# Mutating a nanobody against NAD⁺ synthetase

The target is NH₃-dependent NAD⁺ synthetase (nadE) from *Coprothermobacter proteolyticus*: MNTAMEETQRIEQFLRKALVSERKHGYLIGVSGGLDSAVVLKLLVQAVGKENVLGLILPDRDTEKKSTTLARSLLEQEKVPYKVISMTPLLRHLGVYKDMPLFLLPTRGLKESIVRRFYNDYTKKLNKPVFFAQWEEPPTQLPYFYEGIAYYRIKHRVRMATLYYYAEKNDYLLVGCTNLSERLIGFYVKYGDDVCDVAPIAHLYKTEVRQLSEYLSVPEDIRNRPPSPDLIPGITDEYSLGINYETLDQILAGLEEGKTAEDLKQLFPADIVELVINQVKFTQKLEGKPYMLKRA

The starting binder is a 124-residue nanobody: DVQLVESGGGLVQPGGSLRLSCAASGRTFSEYAVGWFRQAPGKEREFIGAISHSGDSTYYAVSEKGRFTISRDNSKNTLYLQMNSLRPEDTAVYYCAAEPGWYDLEDSSEYDYWGQGTLVTVSS

Here is the predicted structure of the unmutated complex.
């Protein structure tokens, strides 16, 4: 990554050029209360001005209240107009909340405890963190395994649909907040949070996004939060991955520099290195177009 | 849900002042931006101004700038409208309304919750 100042200027120019190229008036952004969307919001305001940005906060029943509070506070601090639209009625109507009967648990703390017990049990039975195991057929029936996958992924897809509806209503481009670390290991939902018109931080590792957040003066209470998709109670990015971002990004950066698996195993546990390398190879095949017959 | 109740309306002489209150219940008032509207007999509902959920930002209709001041006290779940230099044309039912965002503030359809209104009569 260039210096934070140089990288910020490069991204701002990219954002301005995209508006001109697509003949659009502004950007729509989903603001989660997390680091990545906060960094992108700051970049948008600096690039095209607050009057040309519209924020959406899209909570559901399981969204931590702090996430919505932080997202709202940031948007007001930046003087960006925003809407808050609950996904809960749609998800309830679809039956999503019945597939994971968390509503039977009276507190968020209890929900988090139960969810973490299932995740720990899955990790033990699958011999790898749940994120990496989701691409394999489990060796035994696990309760709520496929329901959990559907539960998690549908929330991203409902948000994507809502984001595009408002982007099109305003003749705006949808900006995505996926970073390079997430892209390389497939830590996104296909046809969900990976779908956007413009992806201004997709070339930056998570740790580099964190460096930019300091330069851009993103509030400390956002910068200090553990990364989380905030879709399932108790599950952060690093909990789901079983790897912290510092380690993940050092392995990914080593691969970018041309280091071999053997080189990386001198610095990191061999099982972690293999897990990451195998996931990167798998993810390269996820550039999804439907299988199609060739024209005869 | 948010329940809103306006109070403080009444009869006041031209040039006088009046402070309206809007008390909220049911949900945390601090999660909402709140606006004031009014409706004179035979006229359409008119936006007066709005204040952000934190109180840090205010927005006023151009016609009302300078005479009316909106404030809020989140510890008491209460919104205020201070009206000064009142005129007979300010006679209306005054409504408070709440929305969860900060967008298109003059559009009454953006507001999810409404009070029942309080009557202000400006007459000599």
């Amino acid at each position: 990554m260039n210096t934070a100042m140089e990288e910020t200027q490069r991204i701002e120019q990219f954002l301005r050029k995209a508006l001109v190229s697509e003949r659009k008036h502004g950007y729509l952004i989903g603001v989660s209360g997390g680091l990545d969307s906060a960094v992108v919001l700051k970049l948008l305001v600096q690039a095209v001005g607050k009057e040309n940005v519209l924020g959406l906060i899209l909570p559901d029943r399981d969204t931590e209240k702090k996430s919505t509070t932080l997202a709202r506070s940031l948007l007001e601090q930046e003087k960006v107009p925003y809407k808050v639209i609950s996904m809960t009625p749609l998800l309830r109507h679809l039956g999503v909340y019945k597939d994971m009967p968390l509503f039977l648990l009276p507190t968020r703390g209890l929900k988090e405890s139960i969810v973490r017990r299932f995740y720990n049990d899955y990790t033990k039975k699958l011999n790898k963190p749940v994120f990496f195991a989701q691409w394999e057929e489990p060796p035994t029936q696990l309760p709520y395994f496929y329901e959990g996958i559907a539960y998690y992924r549908i929330k991203h897809r409902v948000r994507m649909a809502t984001l595009y509806y408002y982007a099109e209503k305003n003749d705006y481009l949808l900006v995505g907040c996926t970073n390079l670390s997430e892209r390389l290991i497939g830590f996104y939902v296909k046809y969900g949070d990976d779908v956007c018109d413009v992806a201004p931080i997709a070339h930056l590792y998570k740790t580099e996004v964190r460096q930019l957040s300091e330069y851009l003066s993103v509030p400390e209470d956002i910068r200090n939060r553990p990364p989380s998709p905030d879709l399932i109670p108790g599950i952060t990015d690093e909990y789901s991955l079983g790897i912290n971002y510092e380690t993940l990004d050092q392995i990914l950066a080593g691969l970018e520099e041309g280091k071999t698996a053997e080189d990386l195993k001198q610095l990191f546990p061999a099982d972690i290195v293999e897990l990451v390398i195998n996931q990167v190879k798998f993810t390269q095949k996820l550039e999804g177009k439907p299988y199609m017959l060739k024209r005869a | 849900d948010v329940q809103l109740v306006e109070s403080g309306g009444g009869l006041v002489q031209p040039g006088g002042s009046l402070r309206l209150s809007c008390a909220a219940s049911g949900r945390t008032f601090s999660e909402y931006a709140v606006g004031w509207f009014r409706q004179a007999p035979g006229k359409e509902r008119e936006f007066i101004g709005a204040i952000s959920h934190s109180g840090d930002s205010t927005y006023y209709a151009v016609s009302e700038k300078g005479r009316f001041t909106i404030s809020r006290d989140n510890s008491k779940n209460t919104l205020y409208l201070q009206m000064n230099s009142l005129r007979p044309e300010d006679t209306a039912v005054y409504y408070c309304a709440a929305e969860p965002g900060w967008y298109d503030l003059e559009d009454s359809s953006e507001y999810d919750y409404w009070g029942q209104g309080t009557l202000v009569t400006v007459s000599s």

The site combines a helix bearing target R72 and E76 with a strand running from target Y82 to V84. The binder's CDR2 loop hydrogen-bonds to the helix, CDR3 lies along the strand, and E31 in CDR1 forms a salt bridge with target K65.

Every structure and binding outcome here comes from computation rather than experiment. Numbering is sequential along each chain, not an antibody scheme, and residues belong to the binder unless marked as the target's. Each mutant is compared with the parent sequence, the best design so far.

## H53→F

H53 in CDR2 rests against target R72 and E76 and hydrogen-bonds to the latter. What happens to binding with H53→F?

Result: Predicted binding increases, and F53 is kept. The hydrogen bond goes, but the ring now touches target S73 as well as R72 and E76. Broader packing along the helix probably outweighs the lost polar contact.

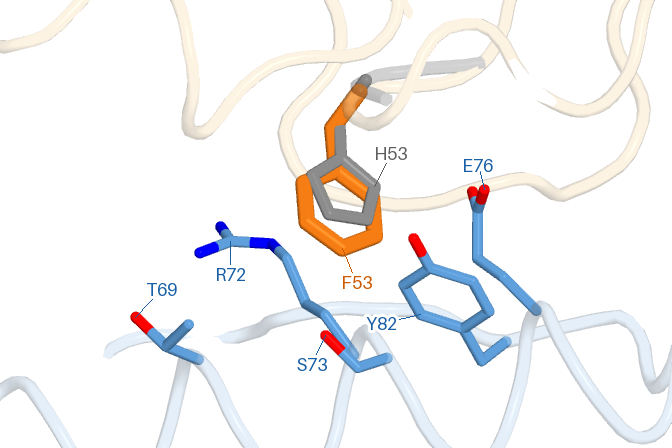
H53→F near target R72, S73 and E76, with the old side chain gray, the new one orange and target residues blue. In every panel, a dashed line is a polar contact in that particular model; the discussion ignores those that don't recur across predictions.

## S30→Y and F53→Y

S30 in CDR1 has no lasting target contact, while F53 covers the target helix. Does the mutant with S30→Y and F53→Y outperform the parent sequence?

Result: No, it is predicted to underperform badly and is dropped. The binder cannot be placed reliably, so contacts cannot show whether either tyrosine is responsible.

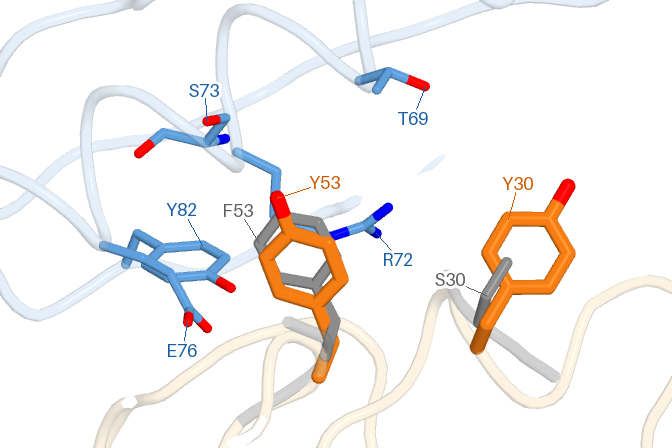
F53→Y and S30→Y, with target R72, S73 and E76.

## A33→G and F53→Y

A33→G removes a methyl group from a CDR1 residue with no stable target contact, and F53→Y adds a hydroxyl to the helix-facing ring. Do they improve complementarity?

Result: No, modelled binding worsens greatly, and the parent sequence stays. Glycine might loosen the loop, but the pose is too uncertain to supply an explanation.

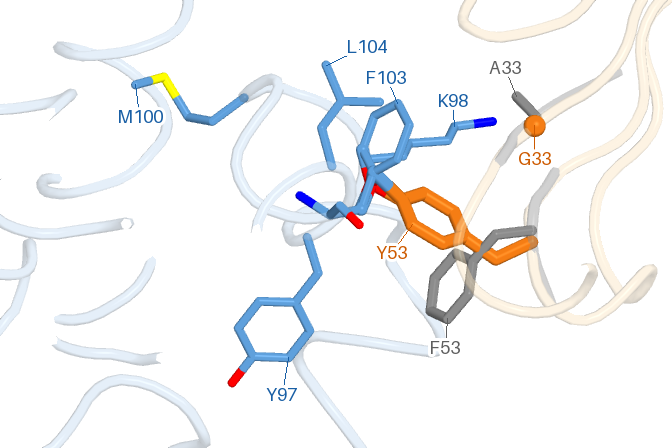
F53→Y and A33→G, with target Y97, K98 and F103.

## F53→Y and Y59→W

Both positions lie in CDR2, although only F53 consistently touches the target. Is F53→Y with the bulkier Y59→W an upgrade or a downgrade?

Result: A large predicted downgrade, so neither is kept. No dependable pose emerges, leaving the cause open.

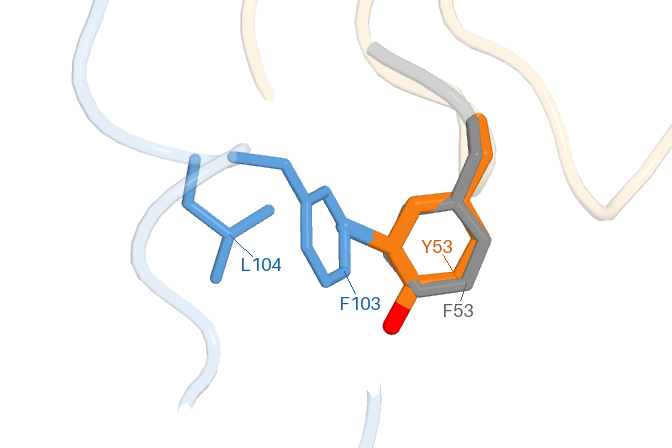
F53→Y, with target F103 and L104.

## R27→S and F53→Y

R27→S removes a positive charge in CDR1 that has no regular target partner. Combined with F53→Y at the helix, does it enhance binding?

Result: No, computed binding falls sharply, and the parent sequence stands. The pose is again unresolved. F53→Y is common to these setbacks, but it has not been tried alone.

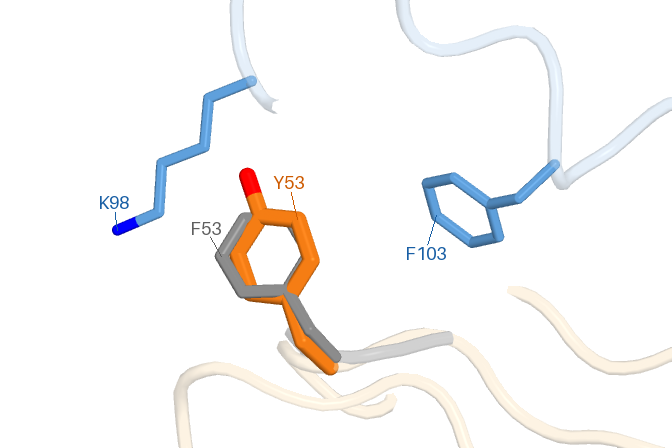
F53→Y, with target K98 and F103.

## F53→Y and D112→E

F53 lies against target R72, S73 and E76, whereas D112 in CDR3 makes no sustained contact. Where does the mutant with F53→Y and D112→E stand relative to the parent sequence?

Result: Ahead in predicted binding, and both mutations are carried forward. Y53 packs against target R72 and E76 and hydrogen-bonds to the backbone of target S73. E112 has no steady target contact, so any contribution is probably indirect, perhaps through the shape of CDR3. Tyrosine seems to suit the helix in this context, though neither mutation can take sole credit.

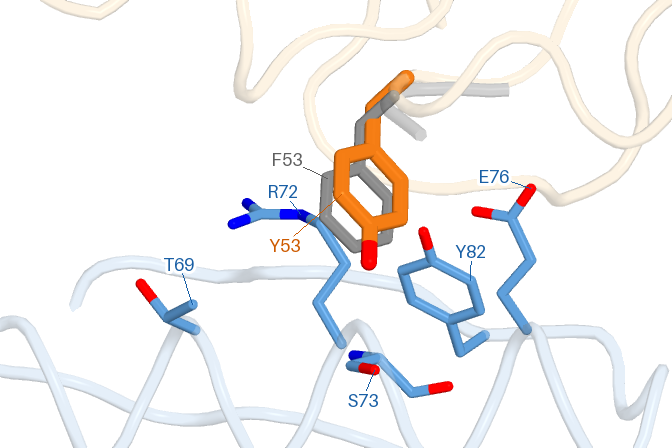
F53→Y, with target R72, S73 and E76.

## Y59→N and E112→D

Neither Y59 in CDR2 nor E112 in CDR3 holds a target contact. What happens to binding when Y59→N removes a ring and E112→D restores the shorter acid?

Result: Predicted binding decreases steeply, and both are discarded. Without a trustworthy pose, contacts offer no explanation.

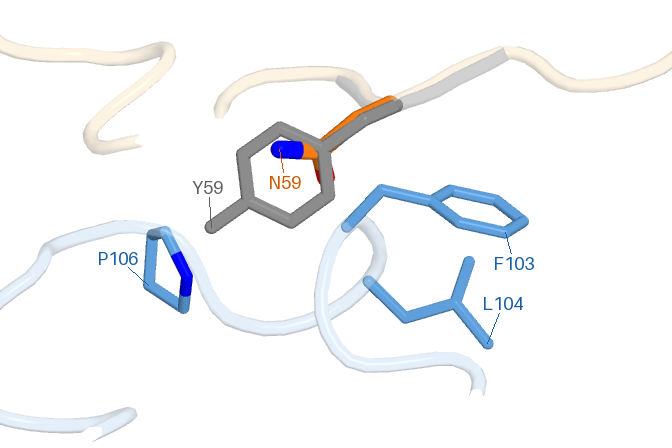
Y59→N, with target F103, L104 and P106.

## D56→R and E112→D

D56 in CDR2 sits near target E76, another negative charge, while E112 has no target partner. Does the mutant with D56→R and E112→D outperform the parent sequence?

Result: No, it is expected to bind far less well and is set aside. Reversing the charge could in principle turn repulsion into attraction, but no reliable pose shows this, and E112→D confounds the comparison.

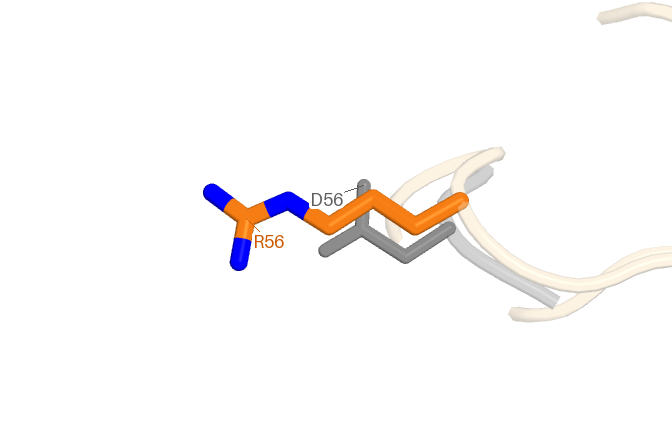
D56→R, with no target residue near enough to draw.

## T28→I and E112→D

T28 in CDR1, like E112, lacks a persistent target contact. Do the more hydrophobic T28→I and the shorter E112→D improve complementarity?

Result: No, modelled binding worsens, and the parent sequence remains. Neither new residue engages the target. Elsewhere, R27 comes to rest on target K65 and S57 gains a hydrogen bond to target K79, but these gains do not explain the decline.

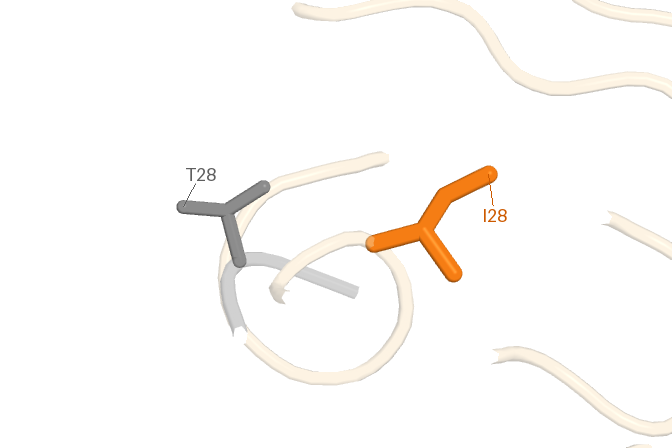
T28→I, with no target residue within drawing distance.

## S57→E and E112→D

S57 in CDR2 only grazes target E76 and K79, and E112 has no stable contact. Is S57→E with E112→D an upgrade or a downgrade?

Result: A severe computed downgrade, with an uncertain pose, and it is not kept. Another acid near target E76 might be unfavorable. However, every mutant pairing Y53 with D112 has fallen behind, whatever else changes, which suggests a problem with that combination.

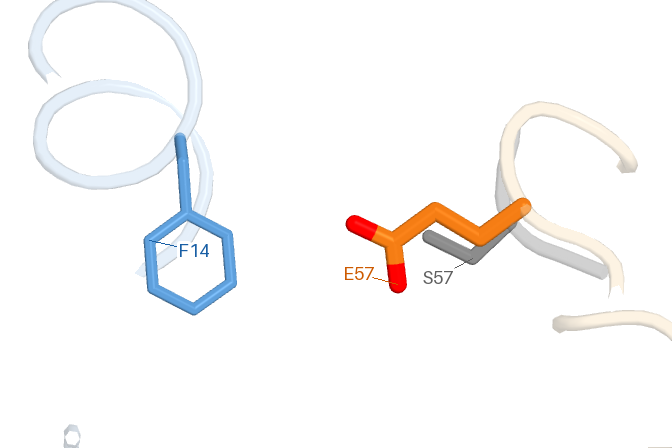
S57→E, with target F14.

## R27→F, E99→Q, P100→E and E112→Q

P100 in CDR3 touches target V84 and hydrogen-bonds through its backbone to target R72. R27 in CDR1 and E99 and E112 in CDR3 have no lasting contacts. Do R27→F, E99→Q, P100→E and E112→Q together enhance binding?

Result: Yes, predicted binding is enhanced, and all four enter the parent sequence. E100 forms a salt bridge with target R72 and a backbone-to-backbone hydrogen bond with target V84, against which it still packs. Unlike proline, glutamate has a backbone NH to offer a strand, as well as a charge that complements arginine.

Meanwhile, E31 trades its backbone hydrogen bond to target R72 for packing against it. F27, Q99 and Q112 make no steady contacts. P100→E is thus the likeliest contributor, although this mutant does not isolate it.

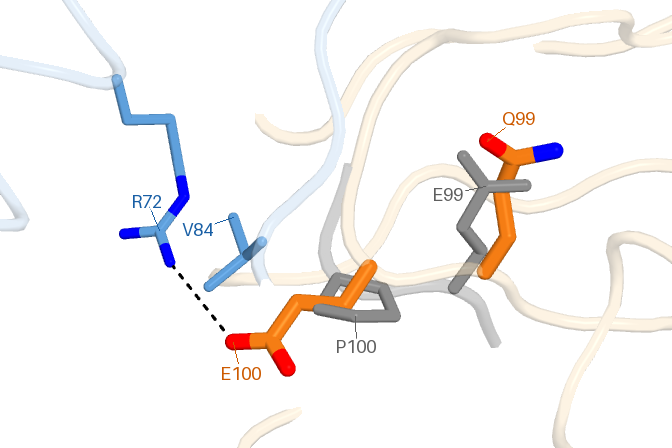
P100→E and E99→Q, with target R72 and V84.

## D56→E, Y111→F and Q112→R

D56 lies near the like-charged target E76, while Y111 and Q112 in CDR3 have no regular target partners. Where do D56→E, Y111→F and Q112→R leave the mutant relative to the parent sequence?

Result: Slightly ahead in predicted binding, and all three are retained. E56 remains close to target E76, and neither F111 nor R112 settles on the target. The contacts do not account for the small gain.

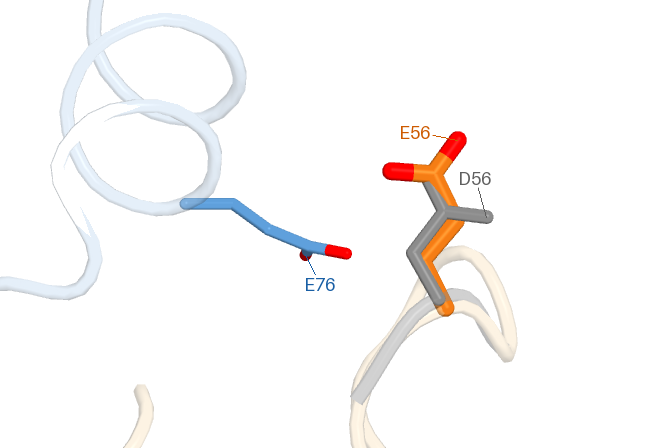
D56→E, with target E76.

## S52→Y, W102→F and E110→W

S52 in CDR2 hydrogen-bonds to target E76. In CDR3, W102 packs against target Y82 and pairs with its backbone, and E110 forms a salt bridge with target K83. What happens to binding with S52→Y, W102→F and E110→W?

Result: Predicted binding decreases greatly, and the parent sequence is unchanged. No convincing pose is found. Crowding at 52, a smaller ring at 102 and the missing charge at 110 are all plausible causes, but they cannot be separated.

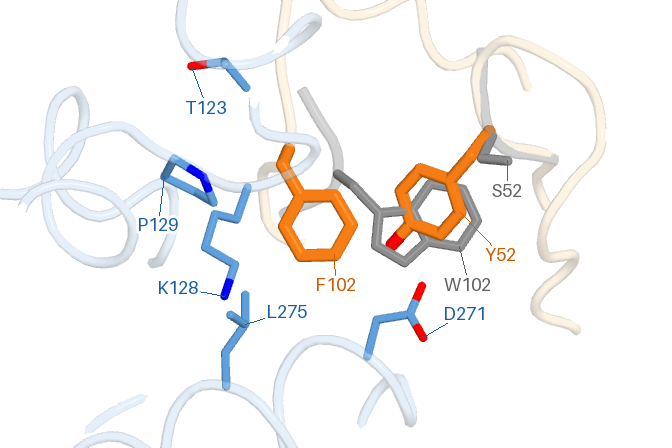
W102→F and S52→Y, with target T123, K128, P129, D271 and L275.

## E100→W

E100 in CDR3 pairs its charge with target R72 and meets target V84 through packing and backbone hydrogen bonding. Does the E100→W mutant outperform the parent sequence?

Result: No, it is predicted to underperform by a wide margin, so E100 stays. W100 preserves the interactions with target V84 and adds packing against target S86, but loses the salt bridge. This lone mutation suggests that extra bulk here is a poor substitute for a charge that complements target R72.

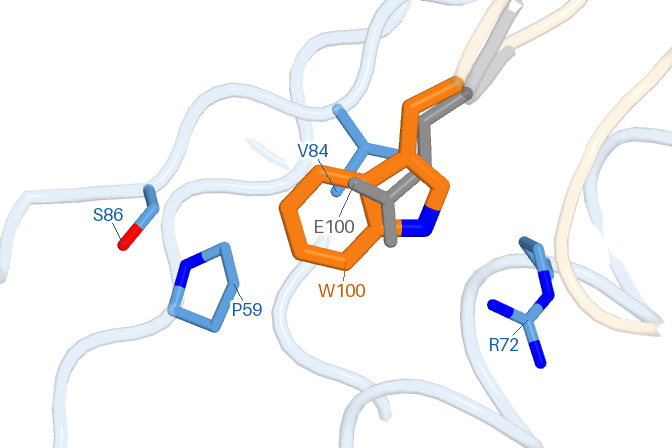
E100→W, with target P59, R72, V84 and S86.

## The resulting design

The best design overall carries R27→F, H53→Y, D56→E, E99→Q, P100→E, Y111→F and D112→R relative to the start: DVQLVESGGGLVQPGGSLRLSCAASGFTFSEYAVGWFRQAPGKEREFIGAISYSGESTYYAVSEKGRFTISRDNSKNTLYLQMNSLRPEDTAVYYCAAQEGWYDLEDSSEFRYWGQGTLVTVSS

Its predicted binding is far better than that of the starting nanobody, and its interface is modelled with moderate confidence.

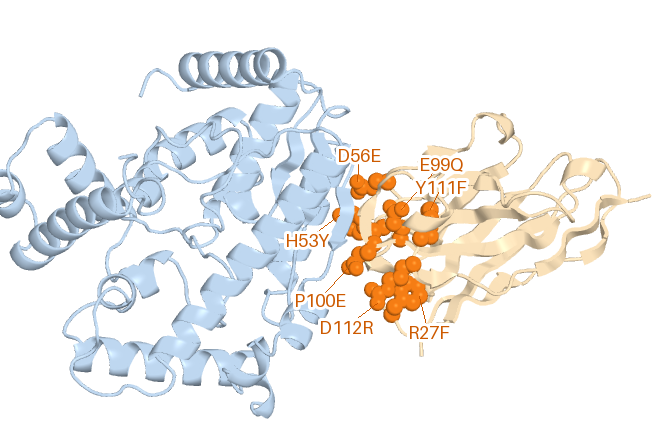
The final complex, with the target pale blue, the binder pale orange and side chains that differ from the start as orange spheres.

## What this target wants from a binder

At the helix, the predictions favor an aromatic ring at binder position 53 covering target R72 and E76. Phenylalanine improves on histidine, and tyrosine can also hydrogen-bond to the backbone of target S73 in a suitable sequence context. On either side, the small hydroxyl-bearing S52 and S54 hydrogen-bond to target E76.

At the strand, they favor glutamate at 100, which joins the backbone of target V84 while pairing with target R72. The aromatic W102 lies against target Y82, Y103 packs against target L54 and K83 and hydrogen-bonds to target N170, and the acidic E110 pairs with target K83. These last three binder residues, like the serines, are supported by their modelled contacts rather than by individual tests.

The predictions argue against tryptophan at 100 and against combining S52→Y, W102→F and E110→W. They also suggest avoiding D112 alongside Y53: glutamate, glutamine and arginine at 112 each appear in improved designs, although none makes a lasting contact with the target.